The starting design is a 78-residue helical minibinder modelled against bS18, a protein of the small ribosomal subunit, from a bacterium of the candidate phyla.

Target sequence: MKKKKDQKKRQIRIKKPEFCALCLEGYQKDVDYKDVLILSRFLTKRGKISSRSRSGLCAKHQRNLTNAIKLARFMALIPYIVQ

Starting design: SAQEAIRMLQEMVDEGDDSQEGIETLAALTILLMRPVPSLREKRQIKRIMEDIIRKFPNTPPLLVERMREHIAIVDNQ

Folding the sequences together gives this model.
Amino acid sequence: MKKKKDQKKRQIRIKKPEFCALCLEGYQKDVDYKDVLILSRFLTKRGKISSRSRSGLCAKHQRNLTNAIKLARFMALIPYIVQ
Amino acid sequence: SAQEAIRMLQEMVDEGDDSQEGIETLAALTILLMRPVPSLREKRQIKRIMEDIIRKFPNTPPLLVERMREHIAIVDNQ
């Protein structure tokens, strides 16, 4: 019977994932700003970028995610163009 | 898949938040989801999300509203 394995009980609201989810999935490329599903997975309910403690992403993927979301905001402003 | 992304964006709209940063991100991702040529059914779902964003969050930046309205009009003409 083993229910409690963490010592950080004072805040315990947000449980940090043990491993970087993108590393486990073999996501070897930079996070693509066009991949809305991946970007959405790492947003809070309020649409803000999740902190690294909350997302559990490694430093590389967290930085990559942040840059991709900023790029997405910029790219969405560009008018639709038929090519 | 586009359907899972649509579900997640719908949840963000339903959860509701008037923070400027969150609204900008939600609107931007919804706009970008329209661009990789989703199916007509998916386009209609995304259109409804765009309409909900515009209605629910009056402080959405006007340029993002304009981009969303452009996509809504395109879907309405199909």
């Amino acid at each position: 019977m083993k229910k409690k394995k963490d010592q950080k009980k004072r805040q315990i609201r947000i449980k940090k994932p043990e491993f970087c989810a993108l590393c486990l999935e073999g996501y070897q490329k930079d996070v693509d700003y066009k991949d809305v599903l991946i970007l959405s997975r790492f947003l809070t309910k309020r649409g803000k970028i999740s902190s690294r403690s909350r997302s559990g992403l490694c430093a590389k993927h967290q930085r990559n995610l942040t840059n991709a979301i900023k790029l997405a905001r910029f790219m969405a402003l560009i008018p639709y163009i038929v090519q | 898949s586009a359907q899972e992304a649509i579900r997640m964006l719908q949840e963000m709209v339903d959860e509701g938040d008037d923070s400027q940063e969150g609204i900008e991100t939600l609107a931007a991702l919804t706009i970008l989801l329209m661009r990789p040529v989703p199916s007509l059914r998916e386009k209609r779902q995304i259109k409804r999300i765009m309409e909900d964003i515009i209605r629910k969050f009056p402080n959405t930046p006007p340029l993002l509203v304009e981009r969303m309205r452009e996509h809504i009009a395109i879907v309405d003409n199909q």

Binder helix 2 forms the centre of the interface. Its L29 and L33 rest on target L39 and V36, L32 sits among target Y33, A72, M75 and A76, and E21 and T25 make polar contacts with target R73. Helix 1 runs from target L37 to the loop around K45, and the binder's loop residue D17 pairs with target R46. On the other flank, helix 4 covers target A76, L77 and P79.

All structures and all gains or losses in binding described here are computed, and none has been checked by experiment. Each candidate is made from the running best and compared with it.

## Candidate 1: M8N

M8N is a much poorer predicted binder than the starting design. In helix 1, methionine lies against target S40 and R41, whereas the asparagine variant has no reliable placement on the target. A short polar amide is probably a poor replacement for that nonpolar packing.

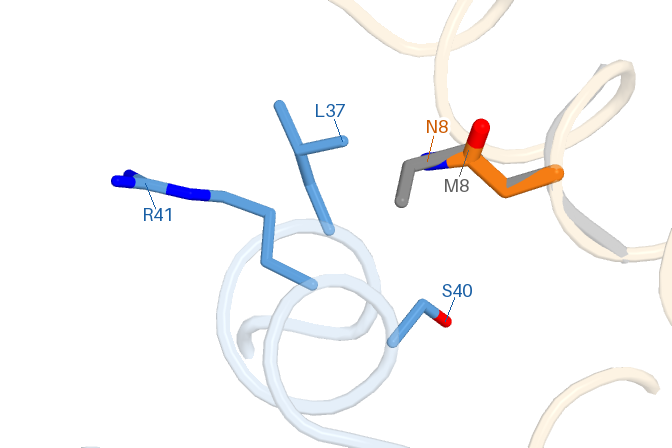
M8N overlaid on the earlier pose near target L37, S40 and R41, with the old side chain gray, the new one orange and target residues blue. Here and below, any dashes link polar atoms that lie close in one sampled model; only those that persist from model to model count as bonds in the text.

## Candidate 2: L33V

L33V ranks far lower. The helix 2 leucine meets target V36, and with valine the complex cannot be modelled with confidence. Valine is shorter and less suited to a helix, so it may lose reach, local stability or both.

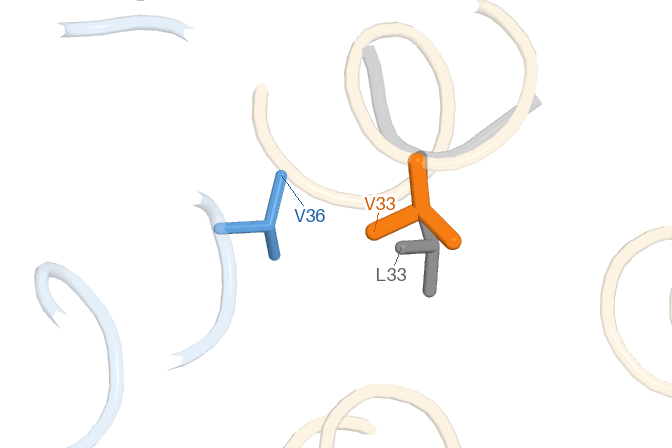
L33V superimposed on the earlier pose, with target V36.

## Candidate 3: R67A

R67A is predicted to weaken binding sharply. From helix 4, arginine hydrogen-bonds to the backbone of target L77 and leans on L77 and P79. Alanine has neither the length nor the donor groups for this, which may explain why no dependable binding mode emerges.

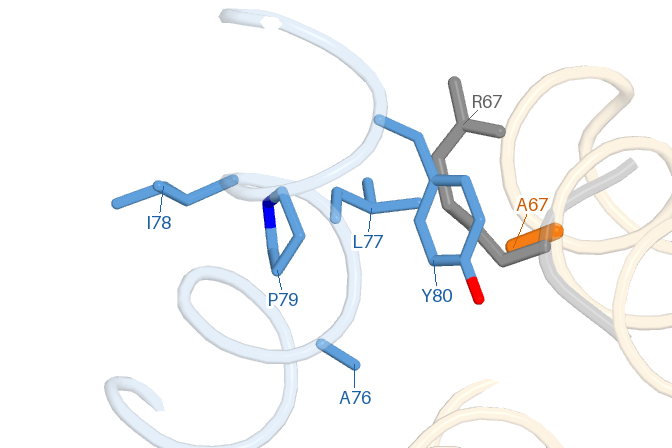
R67A beside target A76, L77, I78, P79 and Y80.

## Candidate 4: E70I

E70I ranks far worse. This helix 4 glutamate has no persistent contact with the target, yet the isoleucine variant's placement is uncertain. The contacts do not explain the loss.

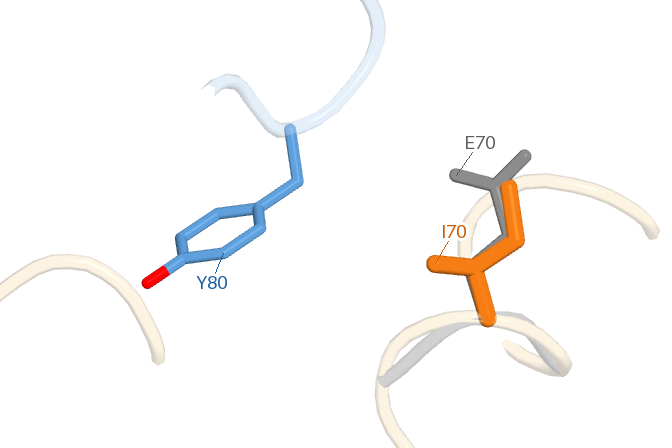
E70I overlaid on the earlier pose, with target Y80.

## Candidate 5: M12I

M12I is a better predicted binder and becomes the running best. Methionine in helix 1 touches target L43, and isoleucine keeps that contact while adding G47. Its compact, branched side chain appears to fit this target loop more closely, where glycine leaves room to approach the backbone.

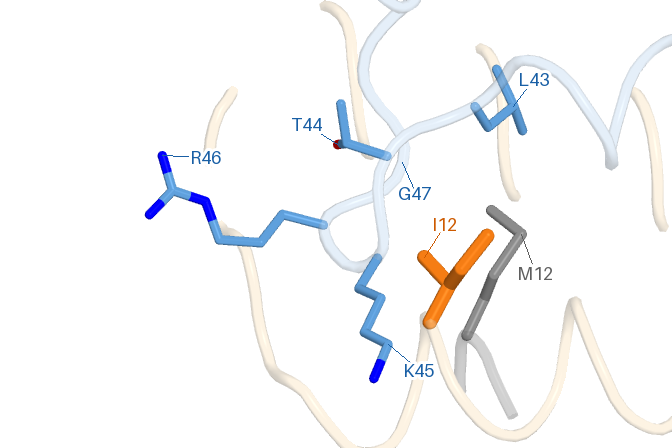
M12I against the target loop from L43 to G47.

## Candidate 6: I12Q

I12Q ranks far below the running best, so I12 stays. Glutamine still touches target L43 and forms a hydrogen bond to the T44 backbone, but it loses G47. Binder E21 also gains packing against target R73. These additions apparently cannot make up for placing a polar group where nonpolar bulk fits.

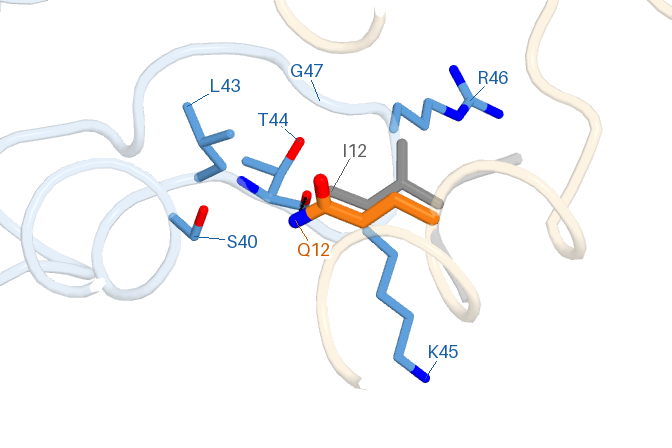
I12Q with target S40 and the loop from L43 to G47.

## Candidate 7: R35M

R35M is predicted to weaken binding. The helix 2 arginine hydrogen-bonds to the backbone of target M75 and I78 and rests against Y80, while methionine makes no lasting contact. Backbone carbonyls at the end of a target helix suit a positively charged donor, which methionine cannot supply.

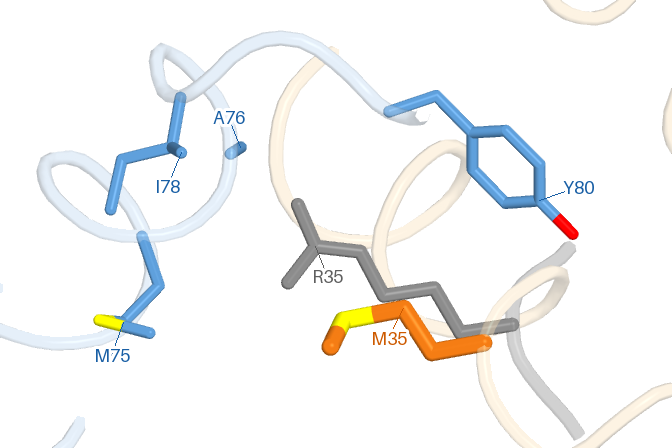
R35M near target M75, A76, I78 and Y80.

## Candidate 8: A28P

With A28P, the design ranks far lower. Alanine in the middle of helix 2 sits against target R73, and the proline variant gives no trustworthy complex. Proline lacks a backbone hydrogen-bond donor and probably distorts the helix that carries much of the interface.

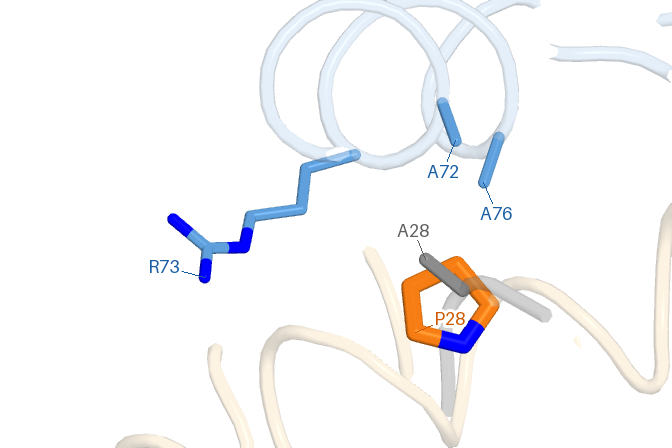
A28P superimposed on the earlier pose, with target A72, R73 and A76.

## Candidate 9: L63F

L63F is a poorer predicted binder. In the running best, this helix 4 leucine only grazes target L77, and phenylalanine does no more. Binder A5 picks up a contact with target V36. The larger ring adds no useful packing, but the contacts give no clear cause for the decline.

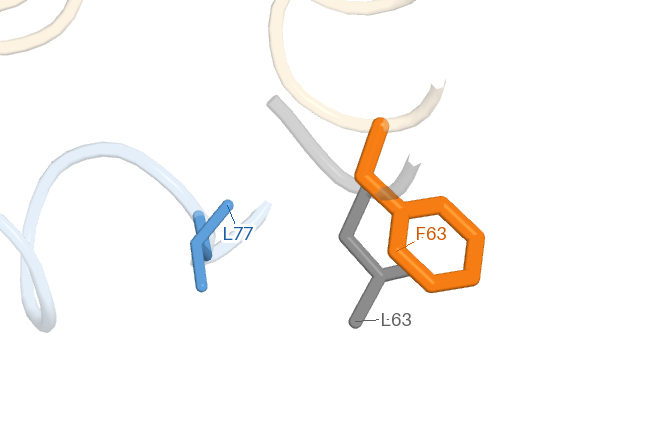
L63F next to target L77.

## Candidate 10: R67E

R67E ranks far worse, and its position on the target is unresolved. Glutamate reverses the charge and cannot donate arginine's hydrogen bond to the target L77 backbone. Since neutral alanine also fares badly, the loss of arginine's contacts is a likelier common cause than repulsion alone.

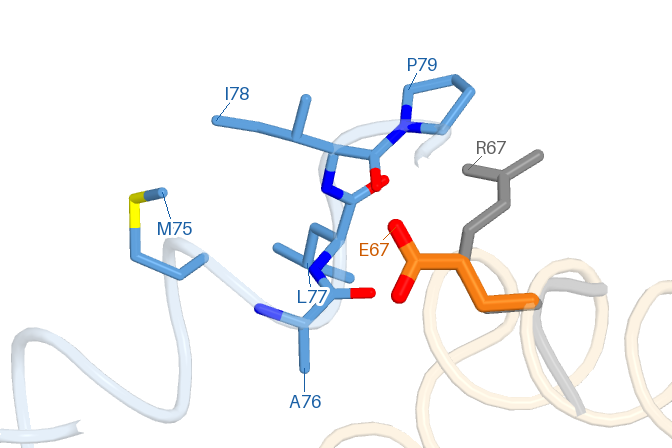
R67E overlaid on the earlier pose, with target residues M75 to P79.

## Candidate 11: E21A

E21A is predicted to weaken binding greatly. The helix 2 glutamate forms a salt bridge with target R73, which alanine cannot make, and the variant is not placed with confidence. This charge pair may help fix the position of the helix.

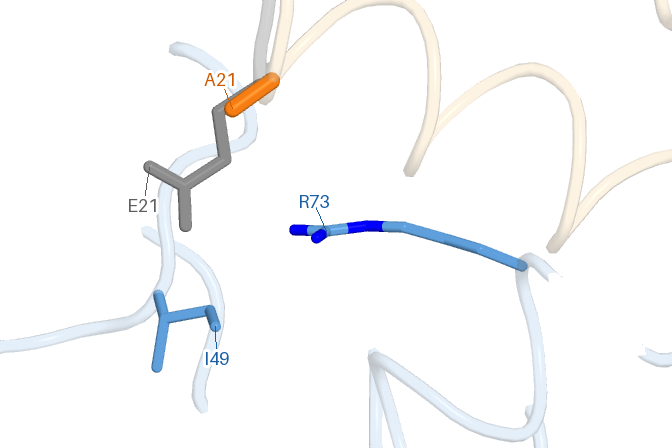
E21A superimposed on the earlier pose, with target I49 and R73.

## Candidate 12: I74E

I74E ranks far lower. The isoleucine in helix 4 makes no consistent target contact, but glutamate leaves the binding mode in doubt. The interface offers no explanation, although a new charge here could disturb the binder's own packing.

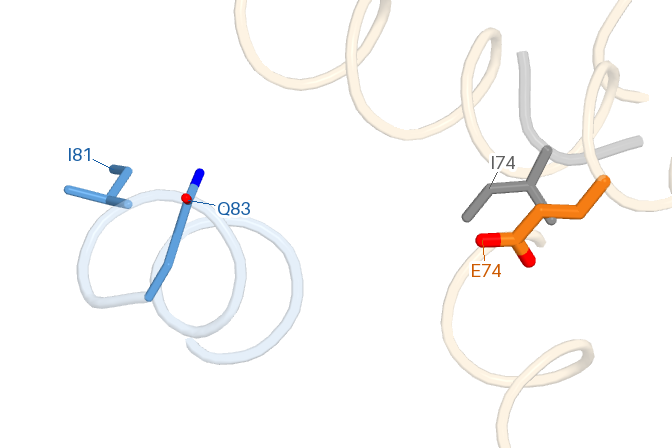
I74E near target I81 and Q83.

## Candidate 13: E21G

E21G is a much poorer predicted binder and yields no reliable complex. Like alanine, glycine removes the salt bridge to target R73. Glycine may also loosen helix 2, but the missing carboxylate is the feature the two variants share.

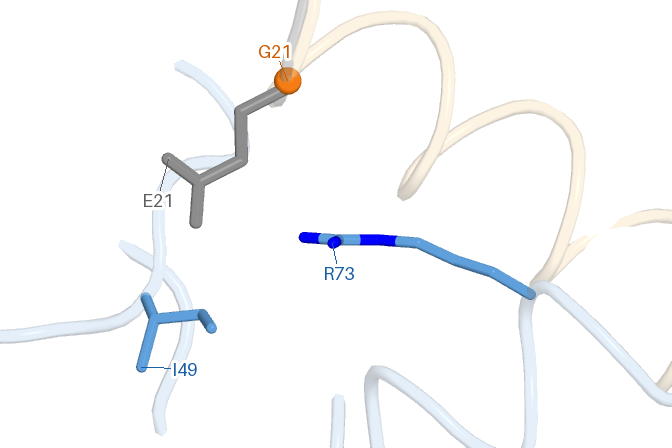
E21G overlaid on the earlier pose, with target I49 and R73.

## Candidate 14: R67W

R67W ranks far worse, with no convincing arrangement on the target. Tryptophan offers bulk and one donor, but its rigid ring presumably cannot reproduce arginine's hydrogen bond to target L77 and its packing on L77 and P79. Small, acidic and aromatic replacements all lose heavily, so R67 remains.

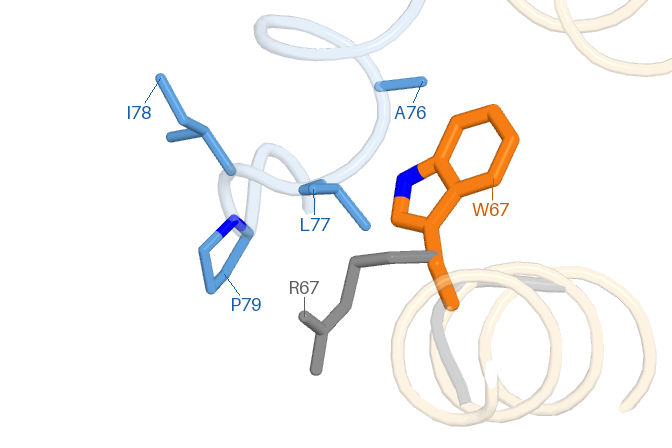
R67W superimposed on the earlier pose, with target A76, L77, I78 and P79.

## Candidate 15: M8I

M8I is predicted to strengthen binding and joins M12I in the running best. Just before this substitution, methionine touches target L37 and S40. Isoleucine touches S40 and R41, and binder L29 gains a contact with S40. Set beside the asparagine result, this suggests that the site favors a nonpolar side chain, with the branched one perhaps letting helices 1 and 2 settle more closely on the target.

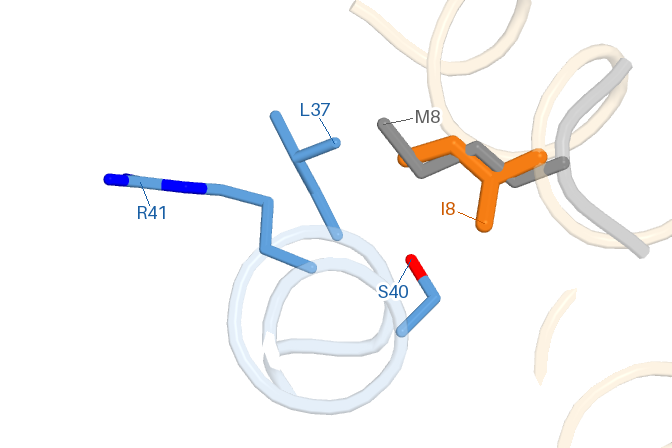
M8I against target L37, S40 and R41.

## Candidate 16: P36Q

P36Q ranks higher and is carried forward with M8I+M12I. Proline at this helix 2 position has no stable target contact, whereas glutamine hydrogen-bonds to the backbone of target K34. Binder L32 regains contact with target M75 and R35 adds a hydrogen bond to the A76 backbone, although I8 loses target R41. The gain plausibly reflects the new polar contact and a better seating of this end of the helix.

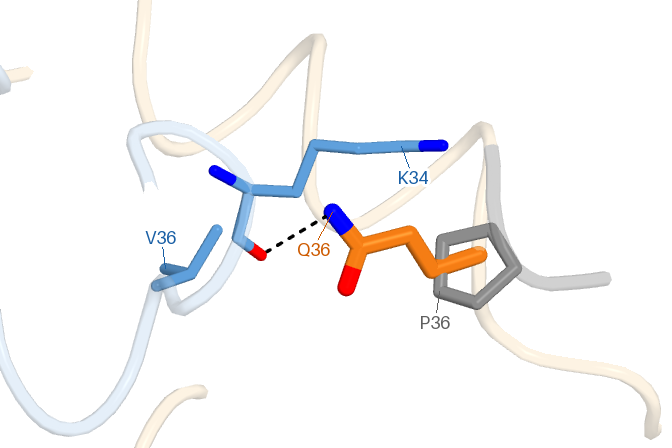
P36Q beside target K34 and V36.

## Candidate 17: I12A

I12A ranks lower than the running best. Isoleucine now touches target L43, K45 and G47, while alanine only brushes K45. Binder L29 gains a contact with L43, apparently without compensating. Together with the methionine and glutamine results, this points to a need for nonpolar character, sufficient size and the right shape.

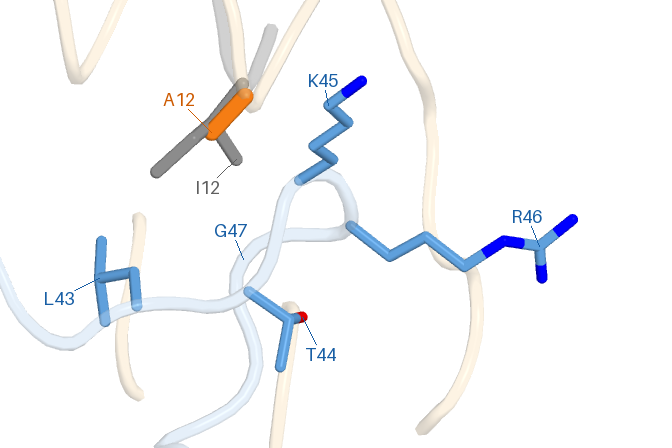
I12A against the target loop from L43 to G47.

## Candidate 18: Q36W

Q36W is a poorer predicted binder, so Q36 is kept. Tryptophan loses the hydrogen bond to the target K34 backbone and makes only slight contact with that residue, and binder L32 loses target M75. As with proline, the absence of this hydrogen bond accompanies a lower rank, suggesting that a flexible polar side chain matters more here than bulk.

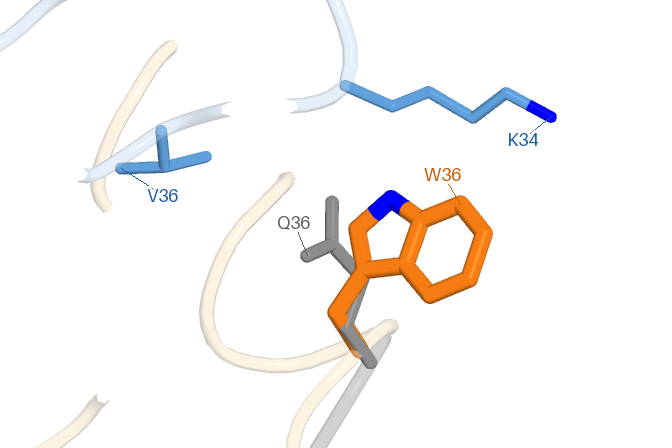
Q36W beside target K34 and V36.

## Candidate 19: L32F

L32F is predicted to weaken binding severely, and L32 is retained. Phenylalanine in helix 2 touches the same target residues as leucine: Y33, A72, M75 and A76. However, binder R35 loses its hydrogen bonds to the backbone of target M75 and A76. The larger ring probably crowds the pocket and shifts the neighbouring arginine, showing that a substitution can keep its own contacts while costing others.

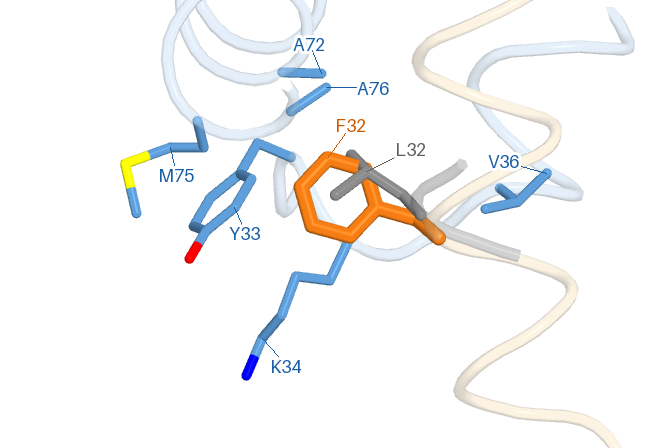
L32F among target Y33, K34, V36, A72, M75 and A76.

## The final design

The best design overall is M8I+M12I+P36Q. It is a far better predicted binder than the starting design, and its interface is modelled with confidence.

Final design: SAQEAIRILQEIVDEGDDSQEGIETLAALTILLMRQVPSLREKRQIKRIMEDIIRKFPNTPPLLVERMREHIAIVDNQ

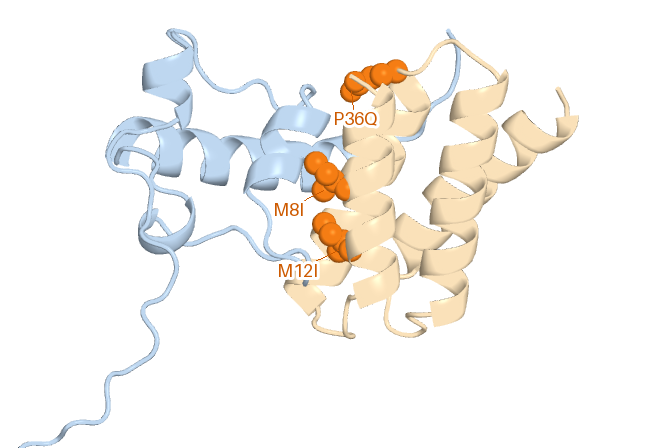
The final complex, with the target pale blue, the binder pale orange and the side chains that differ from the start shown as orange spheres.

## What the target favors

The predictions favor a closely fitted nonpolar centre. Isoleucine suits binder position 8, against target S40, and position 12, against the loop at L43, K45 and G47. Leucine suits position 32, in the pocket formed by target Y33, A72, M75 and A76, and position 33, against V36.

Around this centre, the models favor specific polar partners. Binder E21 supplies a negative charge for target R73, and Q36 reaches the target K34 backbone. Binder R35 and R67 provide long hydrogen-bond donors for the target backbone from M75 to I78, while also packing on Y80 and P79, respectively.

The predictions argue against polar residues at binder positions 8 and 12, shorter side chains at 12 and 33, proline within helix 2, and aromatic bulk at 32, 36 or 63. They also disfavor giving up E21, R35 or R67. Finally, the results at E70 and I74 warn that a position without steady target contacts is not necessarily free to change.